Engineer: The target is a YCII-related domain-containing protein from Bacteroidota, possibly just one domain of it. The site spans a helix and neighboring strands, and the binder is a nanobody, numbered sequentially rather than by an antibody scheme.

Target: MHFILTYNTVDRFNDRKMRFRKEHLELVREYYDTGILIMGGALLEPNDVAVLIFKCESPREVEQFITSDPYYKNGLINSFDIRPWSVAIGGKSAPN

Starting nanobody: EVQLVESGGGLVQAGGSLRLSCVASGITLSRLSNAWYRQPPGNERDWVATILNNVPFYADSVKGRFTVSRDNAKNTLYLQMNSLEPEDTATYYCWDLVNRIWGQGTLVTVSS

A model of the two together, with the target as the first chain:
């Protein structure tokens, strides 16, 4: 099962995230190393949306990531959305 | 003034059923993700069920026995619990992810 997490970030996010960046990357690495978070990045032009792709059995793992994320905990995320995603191609699983 | 209030807990015999309700006041339930958690006596709070954009998800221990639903008109989250077992004994909590709030909890006790 896959989920897409979309973060809409606050104004001046790149400046404001600096003091939380180390803790955030530690969380990201933990989830990546366990195979739950498989890809993550930010949209460009503008740079105001982050997209994270999860492979897990339920939205619980995604929600635990969000609530543990120092970016979310410290008010740097204006809003977020979680969508279950039917993968047709890519990742480590067979297509469709 | 913003709160989630659970109700419907109580004492029930094994094999019985209960329906829990969680009514939001002062806010509208986010409709993105609403969940039920439970805390058995002396243990950590465990995930039970989530409704994410009207799609339900369940912990393995409750699949086929519990049903989560949301009535948007009544601003209420439900948990229908069937075929209850003593291991289901816990305080049940309602959670709204977007608004970052927990309910106060409702106690469910399942006797053998």
């Amino acid at each position: 099962m896959h989920f897409i997490l979309t973060y809409n970030t606050v104004d001046r996010f790149n400046d404001r995230k600096m003091r939380f960046r180390k803790e955030h990357l530690e969380l990201v690495r933990e989830y990546y190393d366990t195979g739950i978070l498989i890809m993550g990045g930010a949209l460009l032009e503008p740079n105001d949306v982050a997209v994270l792709i999860f492979k897990c059995e339920s939205p619980r793992e995604v929600e635990q990531f969000i609530t543990s994320d120092p970016y979310y905990k410290n008010g740097l995320i204006n809003s977020f959305d979680i969508r279950p995603w039917s993968v047709a191609i890519g990742g480590k699983s067979a297509p469709n | 003034e913003v709160q989630l209030v659970e109700s419907g807990g109580g004492l029930v015999q094994a094999g019985g059923s209960l329906r829990l309700s969680c009514v939001a006041s002062g806010i509208t339930l986010s409709r993105l993700s609403n969940a039920w958690y439970r805390q058995p006596p002396g243990n950590e709070r465990d995930w039970v069920a989530t409704i994410l954009n009207n799609v339900p998800f369940y912990a393995d221990s409750v699949k086929g026995r519990f049903t989560v639903s949301r009535d948007n008109a009544k601003n209420t989250l439900y948990l229908q619990m069937n075929s209850l077992e003593p291991e289901d004994t816990a305080t049940y909590y309602c959670w709204d992810l977007v608004n970052r709030i927990w309910g106060q909890g409702t106690l469910v006790t399942v006797s053998s």

Analyst: All structures and binding effects here are computed, not measured. Each design is compared with its parent, the best one so far.

Engineer: Binder Phe57, in CDR2, rests against target Met1, Phe3, Ser58 and Pro59. If it undergoes p.Phe57Trp, which way does binding move?

Analyst: Upward, the predictions say, so this becomes the parent. Tryptophan touches the same residues, although binder Leu52 loses target Phe3. The larger ring probably covers this mostly nonpolar patch better.

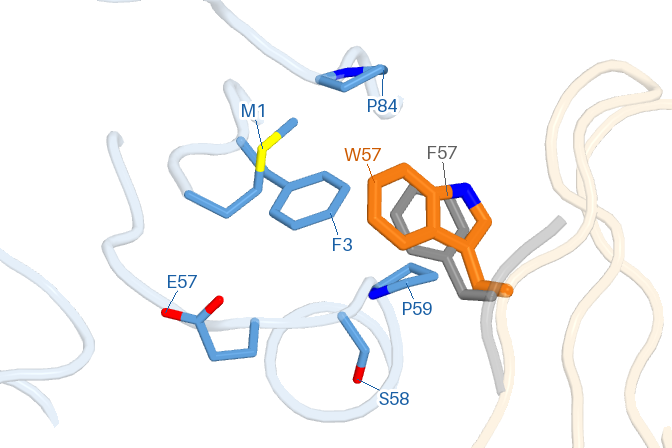
Binder p.Phe57Trp near target Met1, Phe3, Ser58 and Pro59, with the old side chain gray, the new one orange and target residues blue. Each close-up shows one of several predicted models, with close polar atoms joined by dashes; only those that persist from model to model count as bonds in the text.

Engineer: CDR3 Leu97 contacts target Glu63, Ile66 and Phe80, and its backbone hydrogen-bonds to Tyr72. Does p.Leu97Phe weaken binding?

Analyst: Yes, severely, as modelled. No reliable pose emerges. The rigid ring may not fit with the loop in its present arrangement.

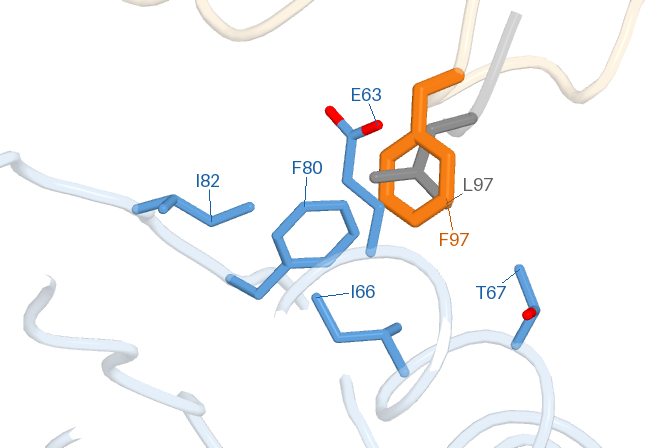
Binder p.Leu97Phe with target Glu63, Ile66 and Phe80.

Engineer: CDR2 Leu52 lies against target Pro59 and Ile82. How does p.Leu52Trp compare with the parent?

Analyst: It is predicted to underperform badly, with no convincing placement on the target. Tryptophan is plausibly too bulky for the space between those residues.

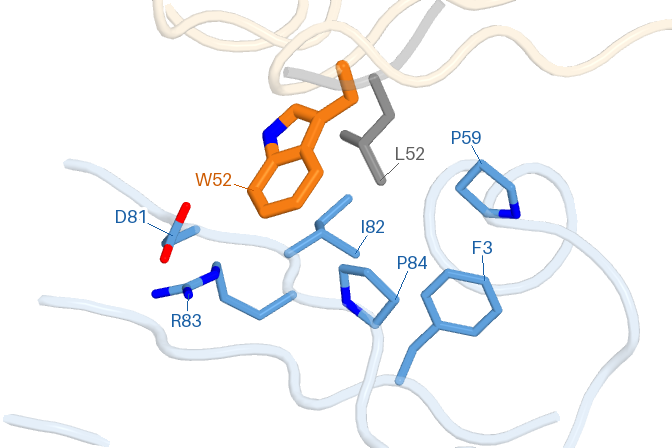
Binder p.Leu52Trp with target Phe3, Pro59 and Ile82.

Engineer: CDR1 Leu32 touches target Phe80. With p.Leu32Gln, is binding tightened or loosened?

Analyst: Loosened, by the look of the model. Glutamine keeps that contact and adds a hydrogen bond to target Asp81. An exposed bond competes with water, so it may not repay the lost hydrophobic character.

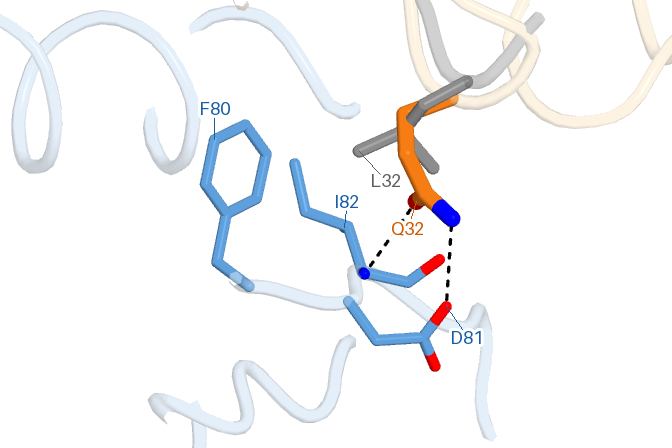
Binder p.Leu32Gln with target Phe80, Asp81 and Ile82.

Engineer: Binder Trp57 covers target Met1, Phe3, Ser58 and Pro59. Is p.Trp57Ile a stronger or weaker binder than the parent?

Analyst: Much weaker, by prediction, and its pose is uncertain. Isoleucine is hydrophobic too, which suggests that this patch needs a broad, flat ring.

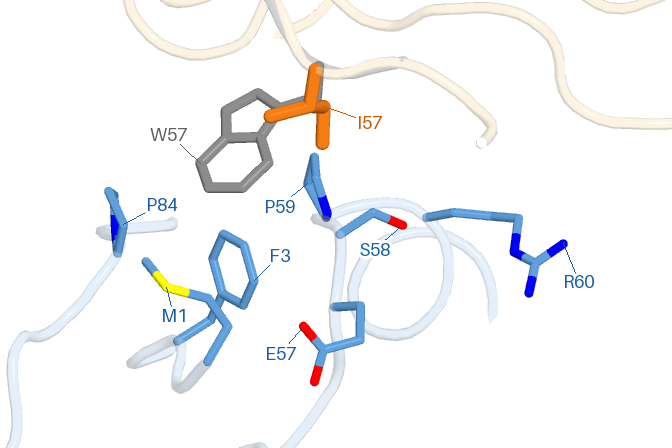
Binder p.Trp57Ile laid onto the earlier design's pose, with target Met1, Phe3, Ser58 and Pro59.

Engineer: Back to binder Leu32, beside target Phe80. True or false: p.Leu32Asn would outperform the parent.

Analyst: False, it is expected to underperform. Asparagine still touches Phe80, and binder Thr50 gains a hydrogen bond to target Glu63. Again, an amide seems a poorer partner for the ring than leucine in this pose.

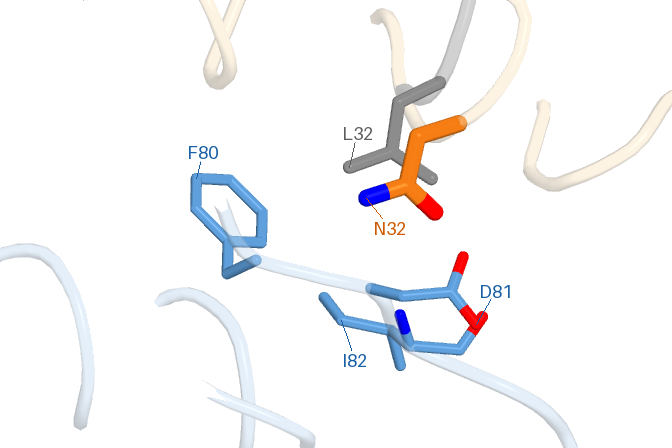
Binder p.Leu32Asn with target Phe80, Asp81 and Ile82.

Engineer: CDR3 Arg100 leans on target Tyr72. Suppose the parent acquires p.Arg100Lys: where does binding go?

Analyst: Probably nowhere; the prediction stays flat and the parent is kept. Lysine also lies against Tyr72, so either long, positive side chain apparently serves.

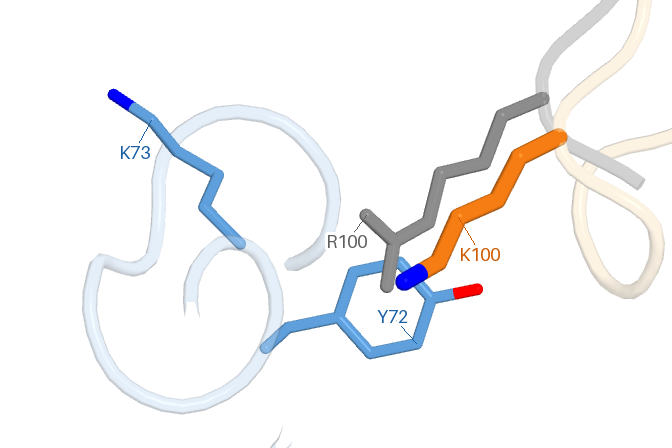
Binder p.Arg100Lys with target Tyr72 and Lys73.

Engineer: Binder Leu32 meets target Phe80, Ser33 hydrogen-bonds to Glu63, Thr50 touches Pro59, and Arg100 meets Tyr72. Do p.Leu32Met, p.Ser33Gly, p.Thr50Ser and p.Arg100Ser together weaken binding?

Analyst: Yes, in the model they do. Met32 reaches target Phe80, Asp81 and Ile82, Ser50 hydrogen-bonds to Glu63, and binder Trp95 gains contact with Glu63. But Gly33 has no stable partner, and Ser100 only grazes target Thr67 and Tyr72. The losses may outweigh the gains, though no single substitution can be blamed.

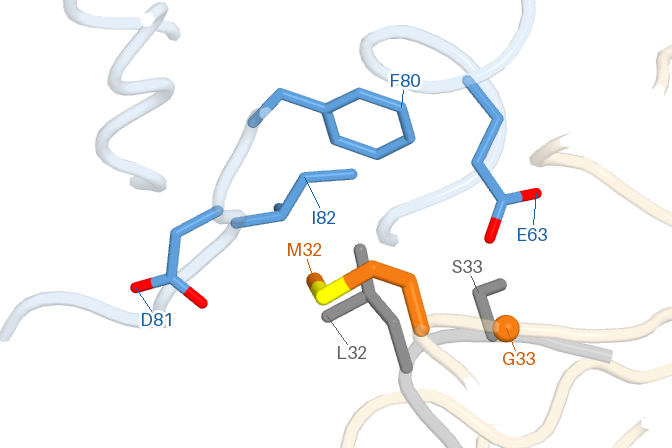
Binder p.Leu32Met and p.Ser33Gly with target Glu63, Phe80, Asp81 and Ile82.

Engineer: CDR3 Val98 sits against target Phe80. How do you rate p.Val98Ile against the parent?

Analyst: It likely underperforms, on these predictions. Ile98 keeps Phe80 and makes a backbone hydrogen bond to target Tyr72, while binder Leu97 loses its own. The extra carbon may nudge the loop out of place.

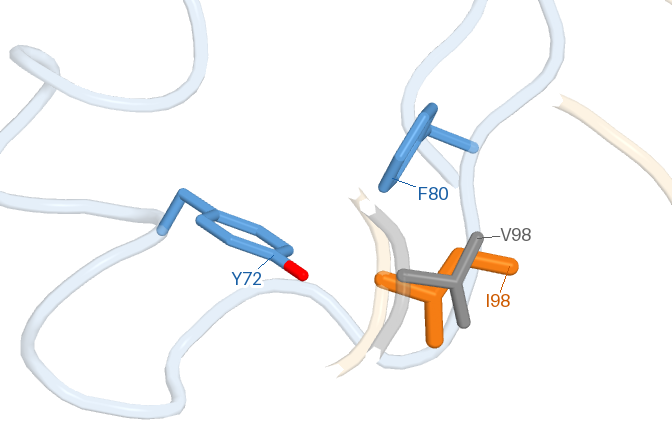
Binder p.Val98Ile with target Tyr72 and Phe80.

Engineer: At that same contact between binder Val98 and target Phe80, does p.Val98Leu tighten or loosen binding?

Analyst: The computed binding loosens sharply, and no dependable pose remains. Both larger residues fare worse than valine, suggesting that room is limited.

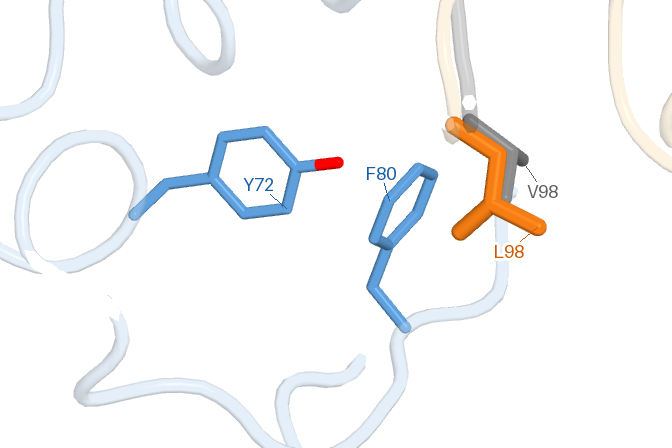
Binder p.Val98Leu with target Tyr72 and Phe80.

Engineer: Binder Thr50 and Leu52 share target Pro59, while Leu97 and Val98 share Phe80. Is a design with p.Thr50Arg, p.Leu52Gln, p.Leu97Arg and p.Val98Glu stronger or weaker?

Analyst: Far weaker, as predicted, with no credible complex. Burying charged and polar groups against nonpolar surfaces is probably costly, but their separate effects are unknown.

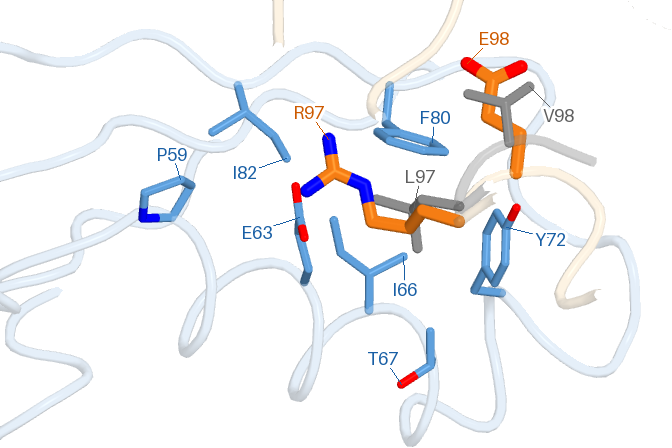
Binder p.Leu97Arg and p.Val98Glu laid onto the earlier design's pose, with target Glu63, Ile66, Tyr72 and Phe80.

Engineer: Binder Leu52 bridges target Pro59 and Ile82. True or false: p.Leu52Ser would beat the parent.

Analyst: False, it is predicted to fall far behind, without a settled pose. Serine likely leaves a gap where tryptophan crowded, pointing to a medium-sized hydrophobic residue.

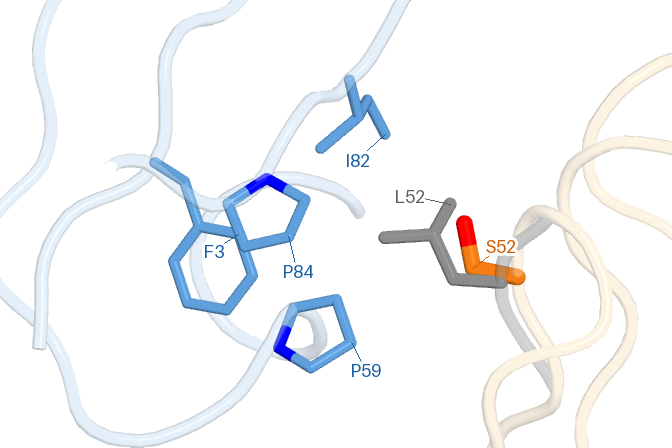
Binder p.Leu52Ser laid onto the earlier design's pose, with target Phe3, Pro59, Ile82 and Pro84.

Engineer: Binder Leu32, Leu97 and Val98 all touch target Phe80, and Trp57 covers the patch around Phe3. Given p.Leu32Asp, p.Trp57Tyr, p.Leu97Lys and p.Val98Ile, which way would binding move?

Analyst: Steeply downward in the prediction, with no trustworthy pose. Two new charges near Phe80 could be responsible, and Ile98 is unfavorable even alone. This says little about tyrosine itself.

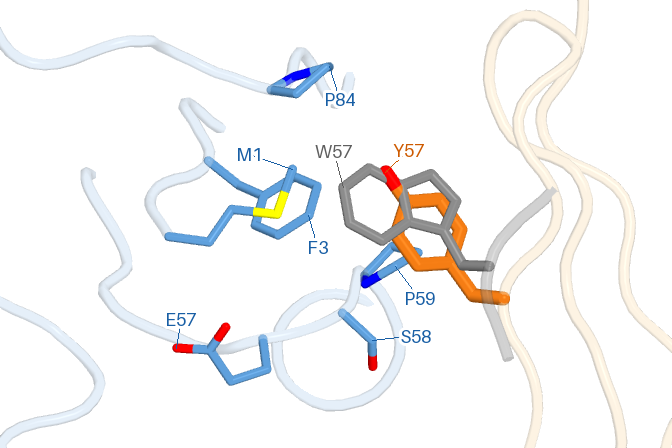
Binder p.Trp57Tyr with target Met1, Phe3, Ser58 and Pro59.

Engineer: CDR2 Thr50 rests on target Pro59. Does p.Thr50Asn weaken binding?

Analyst: Yes, greatly, according to the model. Asn50 hydrogen-bonds to target Glu63 but gives up Pro59, and binder Trp47 loses target Ser58. Threonine's methyl group may matter, though these contacts hardly explain so large a drop.

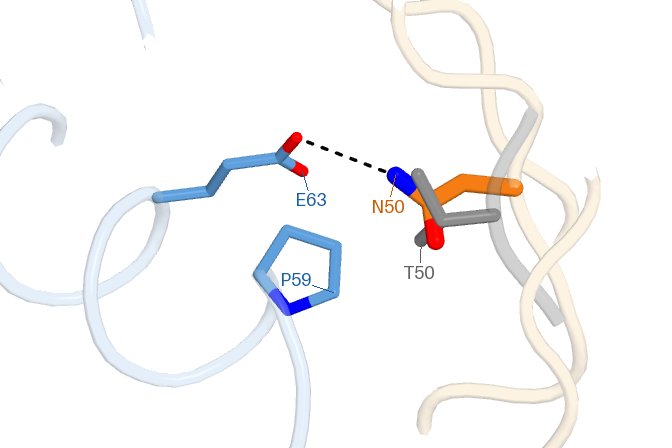
Binder p.Thr50Asn with target Pro59 and Glu63.

Engineer: CDR1 Ser33 hydrogen-bonds to target Glu63. How does p.Ser33Gln measure up to the parent?

Analyst: It is predicted to outperform it, and becomes the new parent, with Trp57 retained. Glutamine keeps the bond and also lies against Glu63. Binder Thr50 now touches and hydrogen-bonds to that glutamate, and Leu97 gains packing with target Tyr72. The longer side chain probably fills out the interface while keeping the carboxylate partnered.

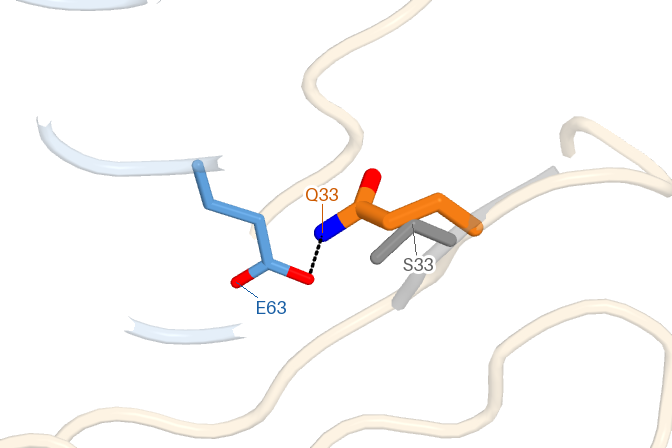
Binder p.Ser33Gln with target Glu63.

Engineer: In this parent, binder Leu32 and Val98 touch target Phe80. Leu97 contacts Glu63, Ile66, Tyr72 and Phe80, and both it and Arg100 hydrogen-bond to Tyr72. With p.Leu32Ser, p.Leu97Phe, p.Val98Gly and p.Arg100Asn, is binding tightened or loosened?

Analyst: Tightened, by the look of the prediction, so all four are kept. The pose shifts. Phe97 contacts target Glu63, Phe80 and Ile82, and forms a backbone-to-backbone hydrogen bond with Phe80. Asn100 lies against target Tyr72, hydrogen-bonding to it and to the Ile77 backbone. Ser32 has no lasting contact, and Gly98 just brushes target Ser79 and Phe80.

Binder Gln33 leaves its packing on Glu63 for target Ile82, hydrogen-bonding to that residue's backbone and to Asp81. Binder Asn53 loses its bond to the Ile82 backbone, and Trp47 loses target Ser58. Smaller neighbors may make room for the phenylalanine that fares so poorly alone in the earlier parent, but no substitution can take individual credit.

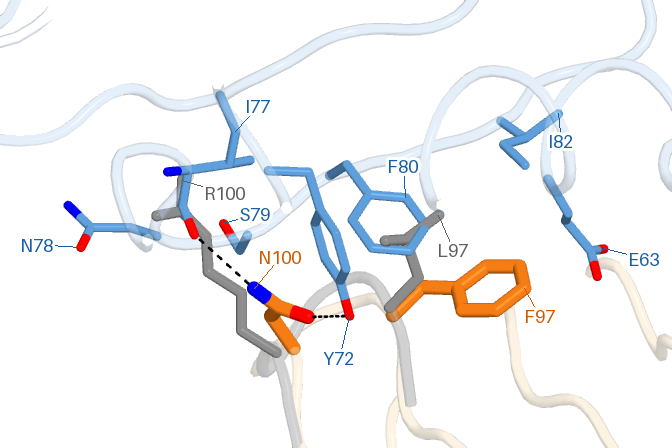
Binder p.Leu97Phe and p.Arg100Asn, the old binder laid onto the new pose, with target Glu63, Tyr72, Ile77, Phe80 and Ile82.

Engineer: Which design is best overall?

Analyst: That last one, which carries Ser32, Gln33, Trp57, Phe97, Gly98 and Asn100. It is predicted to bind far better than the start, with a confidently modelled interface.

Final nanobody: EVQLVESGGGLVQAGGSLRLSCVASGITLSRSQNAWYRQPPGNERDWVATILNNVPWYADSVKGRFTVSRDNAKNTLYLQMNSLEPEDTATYYCWDFGNNIWGQGTLVTVSS

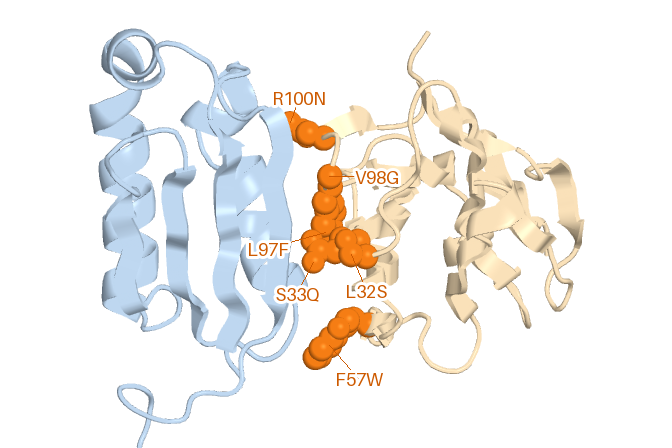
The whole final complex, target pale blue and binder pale orange, with side chains that differ from the start as orange spheres.

Engineer: So what does this target want from a binder?

Analyst: The predictions favor nonpolar cover around target Phe3, Pro59 and Ile82, from a broad aromatic at binder position 57 and a leucine at 52. Around target Phe80 and Tyr72, they favor binder Trp95 and Phe97, the latter only alongside Ser32, Gly98 and Asn100 among the designs tried.

Polar groups need partners too. In the final model, binder Thr50 and framework Tyr37 hydrogen-bond to target Glu63, Gln33 to Asp81 and the Ile82 backbone, and Asn100 and framework Trp102 to Tyr72.

The predictions argue against a much larger or smaller residue at binder position 52, isoleucine at 57, anything bulkier than valine at 98, and probably charges against the nonpolar patches. They also caution against trading nonpolar packing for a lone hydrogen bond, as with asparagine at 50.